User: Which surface of the target does this minibinder cover? The target is a transcriptional antiterminator from Caldibacillus debilis, possibly just one domain of it.

Target sequence: MIMRFQELTTRLELLQEQGLINEKVCRVTESVFEELARLVKKDSIEQAEMVFTHLPLALMRIVNGENIDRPDPFILEEMKRSEHFPVAETLVHFIEKLWEKSLPQGEKDFLYIHFINLLNINQGGDELEDCHRGTSGEEGDRRKN

Starting binder: QEKTSEELEEEAEKLLEEMKKYSPSSKYAKFMYYLFRYVFGEIKKLSEKQRRVLLEMVLEDAQKFLEYMREREKR

Modelled complex:
Amino acid sequence: MIMRFQELTTRLELLQEQGLINEKVCRVTESVFEELARLVKKDSIEQAEMVFTHLPLALMRIVNGENIDRPDPFILEEMKRSEHFPVAETLVHFIEKLWEKSLPQGEKDFLYIHFINLLNINQGGDELEDCHRGTSGEEGDRRKN
Amino acid sequence: QEKTSEELEEEAEKLLEEMKKYSPSSKYAKFMYYLFRYVFGEIKKLSEKQRRVLLEMVLEDAQKFLEYMREREKR
Repeated sequence: MIMRFQELTTRLELLQEQGLINEKVCRVTESVFEELARLVKKDSIEQAEMVFTHLPLALMRIVNGENIDRPDPFILEEMKRSEHFPVAETLVHFIEKLWEKSLPQGEKDFLYIHFINLLNINQGGDELEDCHRGTSGEEGDRRKN
Repeated sequence: QEKTSEELEEEAEKLLEEMKKYSPSSKYAKFMYYLFRYVFGEIKKLSEKQRRVLLEMVLEDAQKFLEYMREREKR
């Protein structure tokens, strides 16, 4: 359940061969992986597959002039309450710097959700939003199953 | 004997239904369900060849997520 840089490049090569993404999108996505790995202080990232499939496709939507709607308002409100939201904003700014222009709001919102989830899983922080580790506001899985 | 896009899409719907069961008890699972449902929806818009490649890739990702949730539930 972990992704290393080599698995990422293999995935991106497949997407590029199929005409789904271009070279610039590959390079930006790889740089985001490296920055995230540096942030979480790991050379492999747990549960990374979905974000590193979503991100290159999101960038290609922008290249193709496609627009998307913002996520459901309930999702957005929960997203903004996450302790990881400030770091997720930093990662999106890092992407915008590499991309050399602002991302559409709908694309940024989905990326925030992805990064919040990834940071939850991969940081050795004290607070996790997993049902098996004392999910916030609910009786999650205890040590007794 | 390669699976068709329609067969892969049917598998995706089955996986999405299973993912949904975890949403009430986990914010992580709720977000992942939302994200997977969105991505599968976007895949349906692609050409037949591109659709098959992404469906196989994302279905594998979804299975890994469900395995993660099932193992977490055992604790």

Reply: It covers a mostly helical surface. The binder's second helix lies across target Met50, Ile75, Phe110 and Ile113, while its third meets target Leu14, Leu15, Leu20 and Leu57, with Arg11 and Glu49 nearby. Every structure and outcome here is computed, not measured.

User: Would the binder mutations Leu54→Lys and Met57→Ala improve on the starting design, our first incumbent?

Reply: Probably not; the pair looks far worse. In the third helix, Leu54 nestles against target Leu15, Leu20 and Leu57, and Met57 against target Arg11, Leu14 and Leu15. The mutant has no reliably predicted placement. Adding charge and removing bulk plausibly spoils this greasy patch.

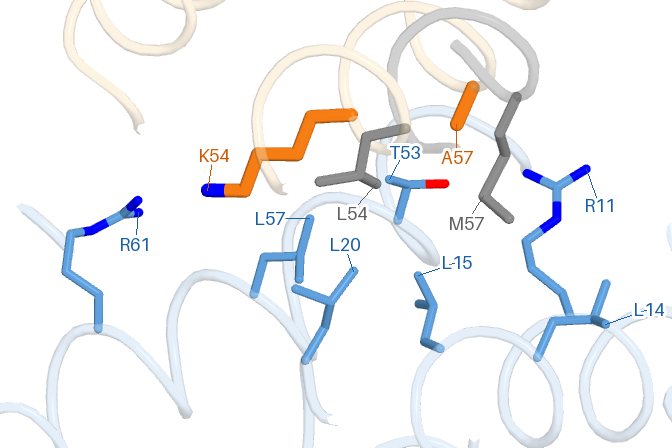
Leu54→Lys and Met57→Ala near target Leu15, Leu20 and Leu57, with old side chains gray, new ones orange and target residues blue. Throughout, dashed lines are the polar contacts of just the one model drawn; the description keeps to bonds found in a majority of the models.

User: How does a design with Glu73→Gln and Lys74→Gln fare against the incumbent?

Reply: About equally, by prediction, so the incumbent stays. Neither position, late in the third helix, holds a steady target contact before or after, which may explain why their charges seem dispensable.

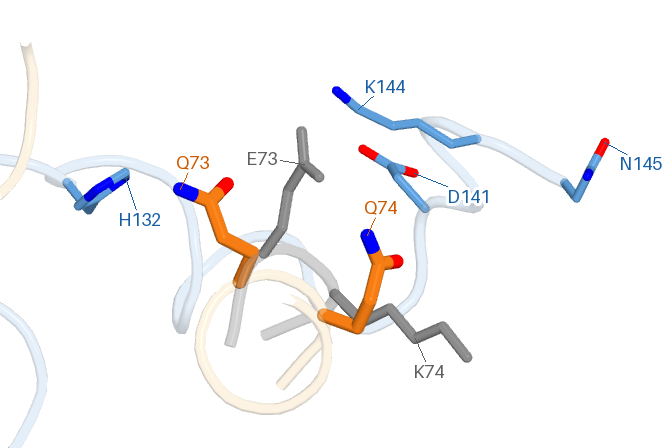
Glu73→Gln and Lys74→Gln, shown with target His132, Asp141 and Lys144.

User: What does Asp61→Gly do to binding?

Reply: It is predicted to strengthen binding, and this design becomes the incumbent. Asp61, in the third helix, forms a salt bridge with target Arg11 but also presses against target Glu49, another acid. Glycine only grazes Glu49. Binder Glu60 takes over the bridge, and binder Val58 settles against target Met50 and Thr53. Removing the side chain may let the helix sit more snugly.

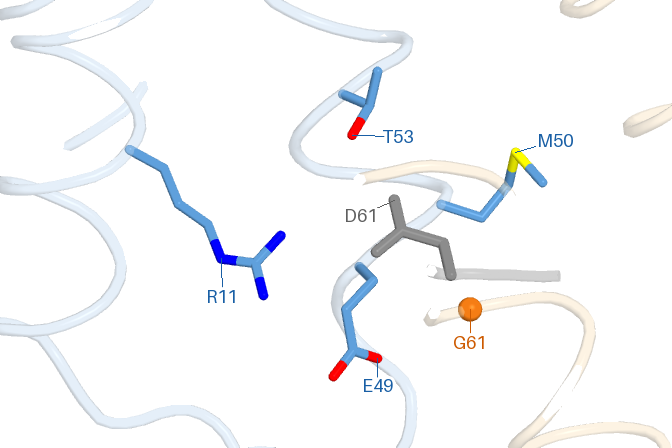
Asp61→Gly beside target Arg11, Glu49, Met50 and Thr53.

User: Would Val53→Lys with Val58→Ile make the binder better?

Reply: Probably not; it looks worse and is dropped. Binder Val53 rests against target Leu14 and Gln18, whereas lysine just brushes Gln18. Ile58 keeps valine's partners, target Met50 and Thr53. The lost nonpolar contact is a plausible cause, though neither mutation is isolated.

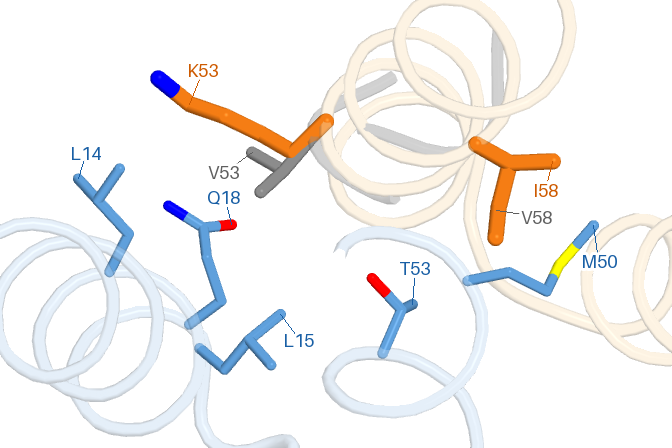
Val53→Lys and Val58→Ile near target Leu14, Gln18, Met50 and Thr53.

User: How does Ser26→Pro compare?

Reply: It fares far worse in the prediction. The position lies in the loop before the second helix, and neither residue steadily touches the target, so contacts don't explain this. Proline might restrict the backbone leading into that helix.

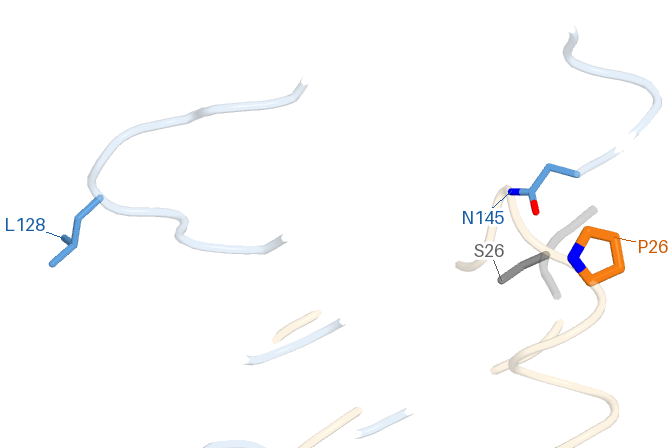
Ser26→Pro, shown with target Leu128 and Asn145.

User: What do Met32→Tyr and Leu35→Glu do to binding?

Reply: Nothing notable; predicted binding holds steady, and the incumbent stays. In the second helix, Met32 only skims target Met50 and Asn117, while tyrosine contacts them and His114, hydrogen bonding to Asn117. Position 35 trades target Ile113 and His114 for a hydrogen bond to target His54. The binder shifts, and gains may offset losses.

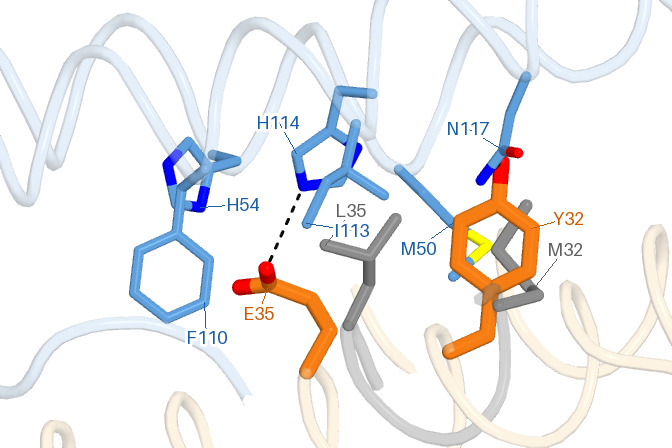
Met32→Tyr and Leu35→Glu among target Met50, His54, Ile113, His114 and Asn117.

User: Would Glu42→Lys plus Val53→Tyr be an improvement?

Reply: Probably not; it looks far worse. Glu42, in the second helix, loses its salt bridge with target Arg61, which lysine cannot replace. Tyr53 keeps target Gln18 but loses Leu14, and binder Gln50 loses its hydrogen bond to the Gln18 backbone. Either charge reversal or extra bulk could be responsible.

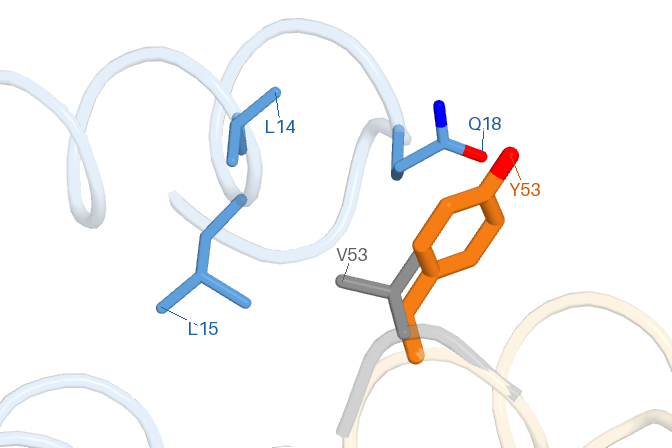
Val53→Tyr beside target Leu14, Leu15 and Gln18.

User: How does Leu35→Met with Leu54→Glu fare?

Reply: Far worse, according to the prediction. Met35 keeps target Ile113 but loses His114. Glu54 abandons target Leu15 and Leu20 for a hydrogen bond to target His54 and a salt bridge with target Arg61, and the binder shifts. These polar bonds apparently cannot make up for the lost hydrophobic fit.

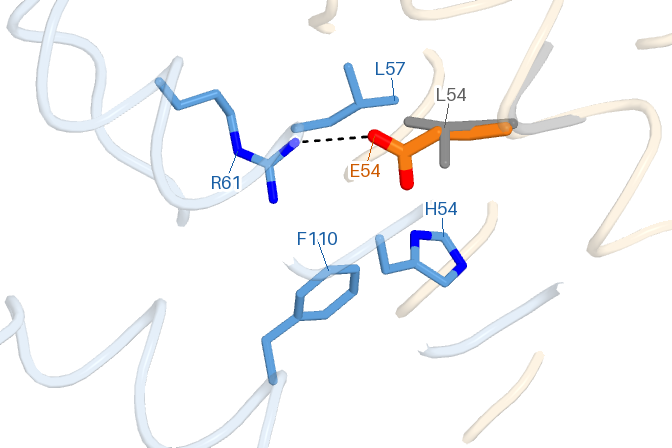
Leu54→Glu near target His54, Leu57 and Arg61, with the old binder overlaid on the new pose.

User: What is the effect of Ser26→Pro together with Arg72→Glu?

Reply: Binding is predicted to weaken. Neither the loop position nor position 72, in the third helix, has a steady target contact before or after, so contacts offer no explanation. Proline is the natural suspect, since it does badly alone.

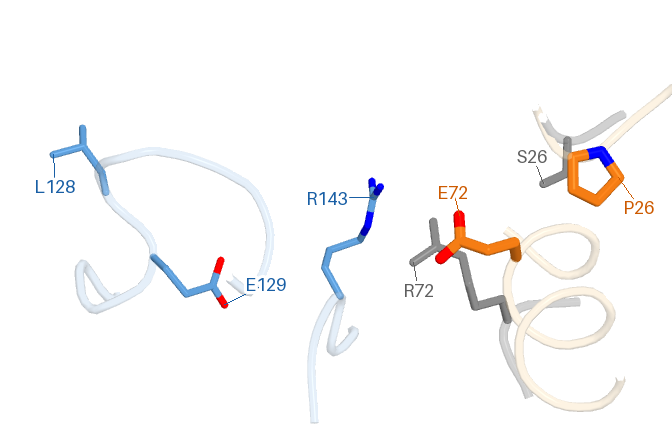
Ser26→Pro and Arg72→Glu, shown with target Leu128, Glu129 and Arg143.

User: Would Leu35→Met alone make the binder better?

Reply: Probably not; it looks unchanged and isn't kept. Methionine, similarly nonpolar, preserves the contacts with target Ile113 and His114 and also reaches Asn117. This points to Leu54→Glu as the main problem in the earlier pairing.

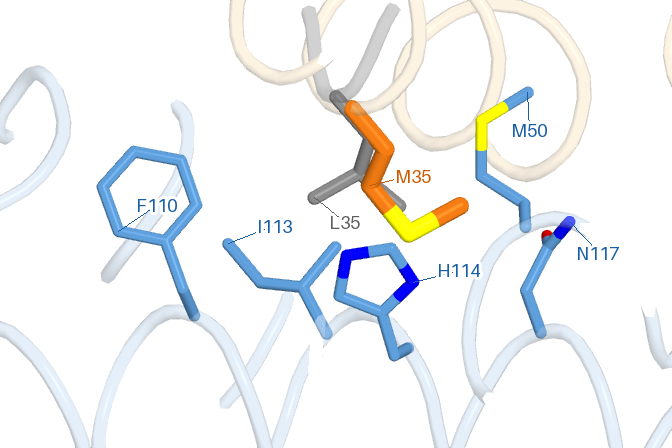
Leu35→Met beside target Ile113, His114 and Asn117.

User: How does a design with Val58→Ala and Phe65→Leu compare?

Reply: It is predicted to fare far worse. In the third helix, alanine scarcely reaches target Met50 and Thr53, which valine covers. Leu65 engages target Gln47 more than phenylalanine does, including a backbone hydrogen bond, but binder Lys30 and Gln50 lose contacts elsewhere. The smaller side chains may unsettle the fit.

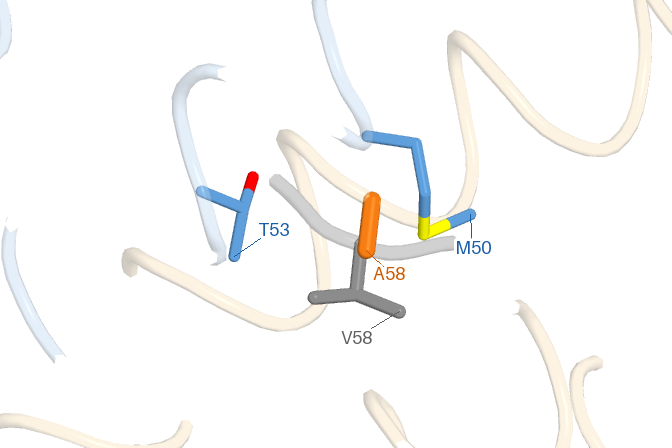
Val58→Ala next to target Met50 and Thr53.

User: What does Tyr28→Glu do to binding?

Reply: Nothing notable in the prediction, so tyrosine stays. Early in the second helix, it leans on target Asn117 and Asn120. Glutamate hydrogen bonds to Asn120 and, through its backbone, to Asn117. This polar edge seems to accept either kind of contact.

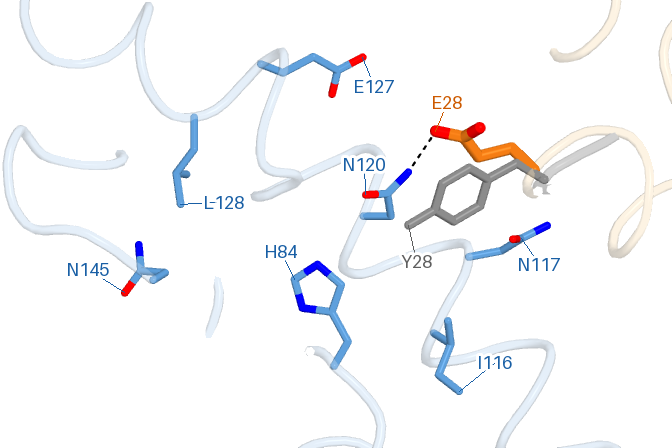
Tyr28→Glu near target Ile116, Asn117 and Asn120.

User: Would Glu42→Lys and Glu60→Phe help?

Reply: Probably not; the design looks worse. Lys42 gives up the salt bridge with target Arg61. Phe60 escapes the nearby target acids Glu7 and Glu49 and touches target Met1, but forfeits the bridge to Arg11. Leaving these arginines without their partners is a likely cost.

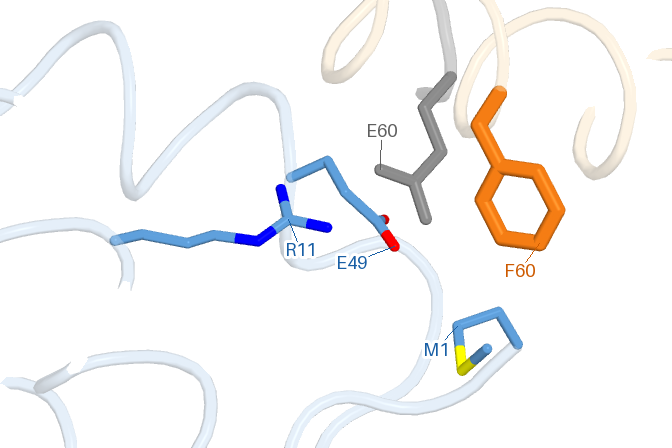
Glu60→Phe near target Met1, Arg11 and Glu49.

User: How do Tyr28→Gly and Tyr34→Lys fare together?

Reply: Far worse, as modelled. Gly28 retains only a faint touch on target Asn117. Tyr34, also in the second helix, fits against target Pro71, Asp72, Ile75 and Phe110 and hydrogen bonds to the Asp72 backbone; lysine merely grazes Asp72. Losing that ring probably matters, though glycine may also loosen the helix.

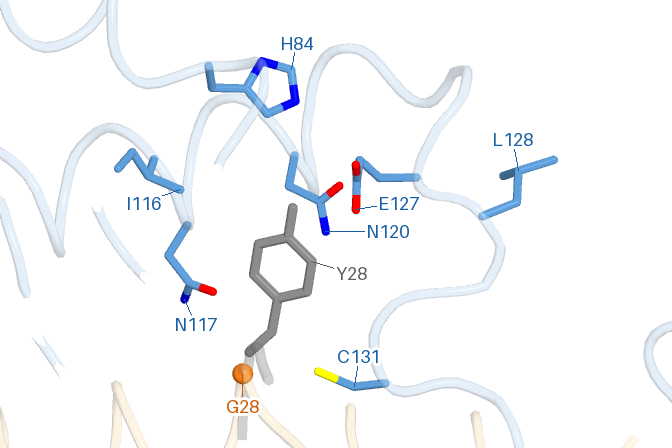
Tyr28→Gly near target Ile116, Asn117 and Asn120.

User: What do Lys30→Glu and Phe36→His do to binding?

Reply: They are predicted to strengthen it, and both enter the new incumbent. In the second helix, Glu30 keeps target Ile75 but gives up lysine's contact with target Phe74 and its salt bridge with target Glu78. Binder Lys27 now bridges to Glu78 instead. His36 touches target Met50, as phenylalanine does. Binder Tyr28 and Tyr68 engage target Gln47, while Val58 loses its contacts. The rearrangement may be what helps, but neither mutation can be credited alone.

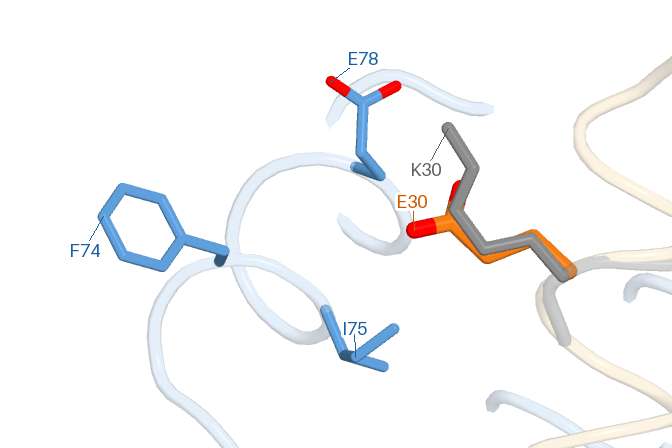
Lys30→Glu beside target Phe74, Ile75 and Glu78.

User: Would Phe31→Val make the binder better?

Reply: Probably not; it looks unchanged, so phenylalanine stays. Its ring spans target Ile75, Glu78, Met79, Ile113 and Asn117. Valine keeps the isoleucines and adds target Phe110, which binder Leu35 now reaches too. A smaller hydrophobic side chain seems sufficient here.

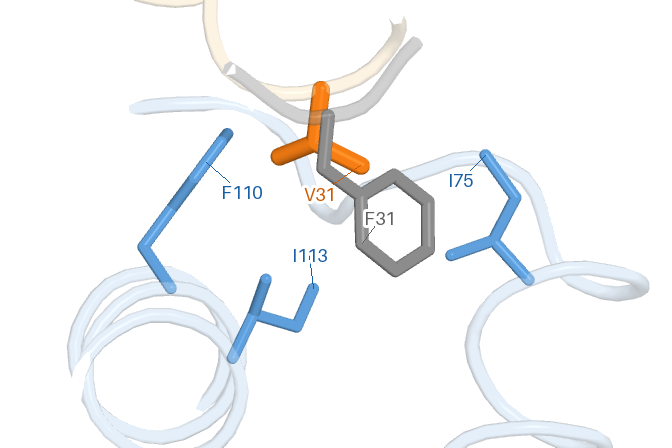
Phe31→Val among target Ile75, Phe110 and Ile113, with the old binder overlaid on the new pose.

User: How does Lys3→Leu with Gly61→Asp compare?

Reply: It fares far worse in the prediction. Position 3, in the opening loop, has no steady target contact either way. Asp61 regains target Arg11 but crowds target Glu49 and Met50, and binder Glu60 loses its bridge to Arg11. Given the earlier gain from glycine alone, aspartate is the likelier cause.

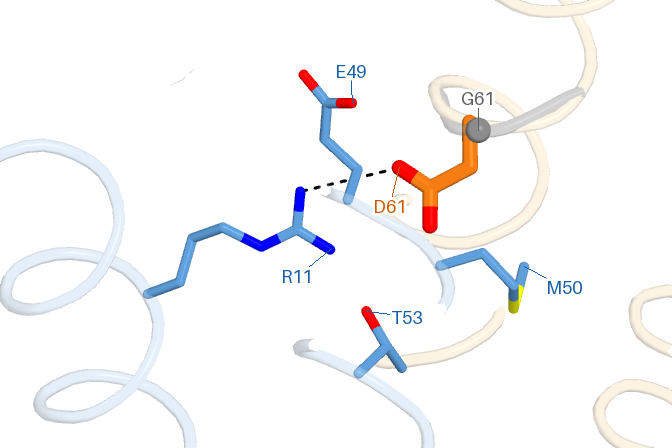
Gly61→Asp beside target Arg11, Glu49, Met50 and Thr53.

User: What do Met32→Phe and Arg75→Leu do to binding?

Reply: They are predicted to weaken it greatly. Position 32 moves from target Asn117 to Met50, while the binder's terminal residue 75 makes no steady contact in either form. The binder shifts, Tyr28 loses target Gln47 and Ile121, and binder Glu30 approaches the like-charged target Asp72. Ring size alone is a doubtful explanation, since tyrosine at 32 is tolerated alongside Leu35→Glu.

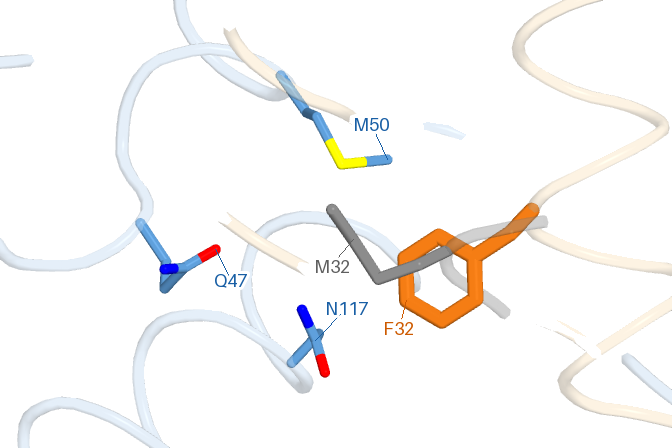
Met32→Phe near target Gln47, Met50 and Asn117.

User: Which design comes out best, and what does this target want?

Reply: The best carries Asp61→Gly, Lys30→Glu and Phe36→His. It is predicted to be far better than the start, with a confidently modelled interface.

Final binder: QEKTSEELEEEAEKLLEEMKKYSPSSKYAEFMYYLHRYVFGEIKKLSEKQRRVLLEMVLEGAQKFLEYMREREKR

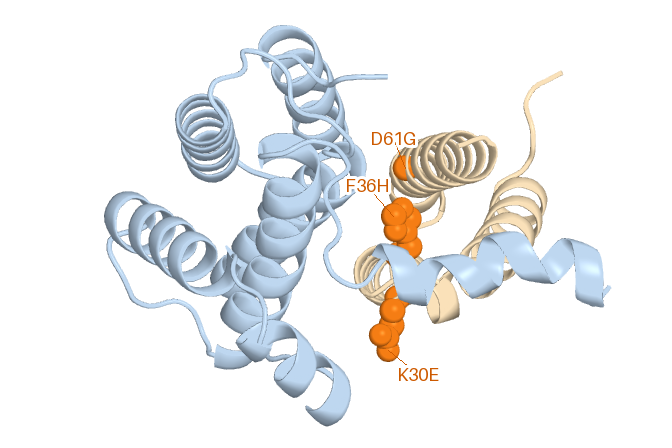
The final complex, with the target pale blue, the binder pale orange and side chains that differ from the start as orange spheres.

The predictions favor nonpolar side chains at binder Val53, Leu54 and Met57, facing the target's leucine patch, and aromatic Tyr34 against target Pro71, Ile75 and Phe110. Much of this evidence comes from paired mutations. Binder positions 31 and 35, near target Ile113, accept other hydrophobic residues, and position 28 takes tyrosine or glutamate.

They also favor glycine at binder position 61, with Glu60 pairing with target Arg11, and the combination of Glu30 and His36, with Lys27 pairing with target Glu78. The changes they disfavor are charge at binder position 54, aspartate at 61 and proline at 26, and, less certainly, lysine at 34 or 42 and alanine at 57 or 58.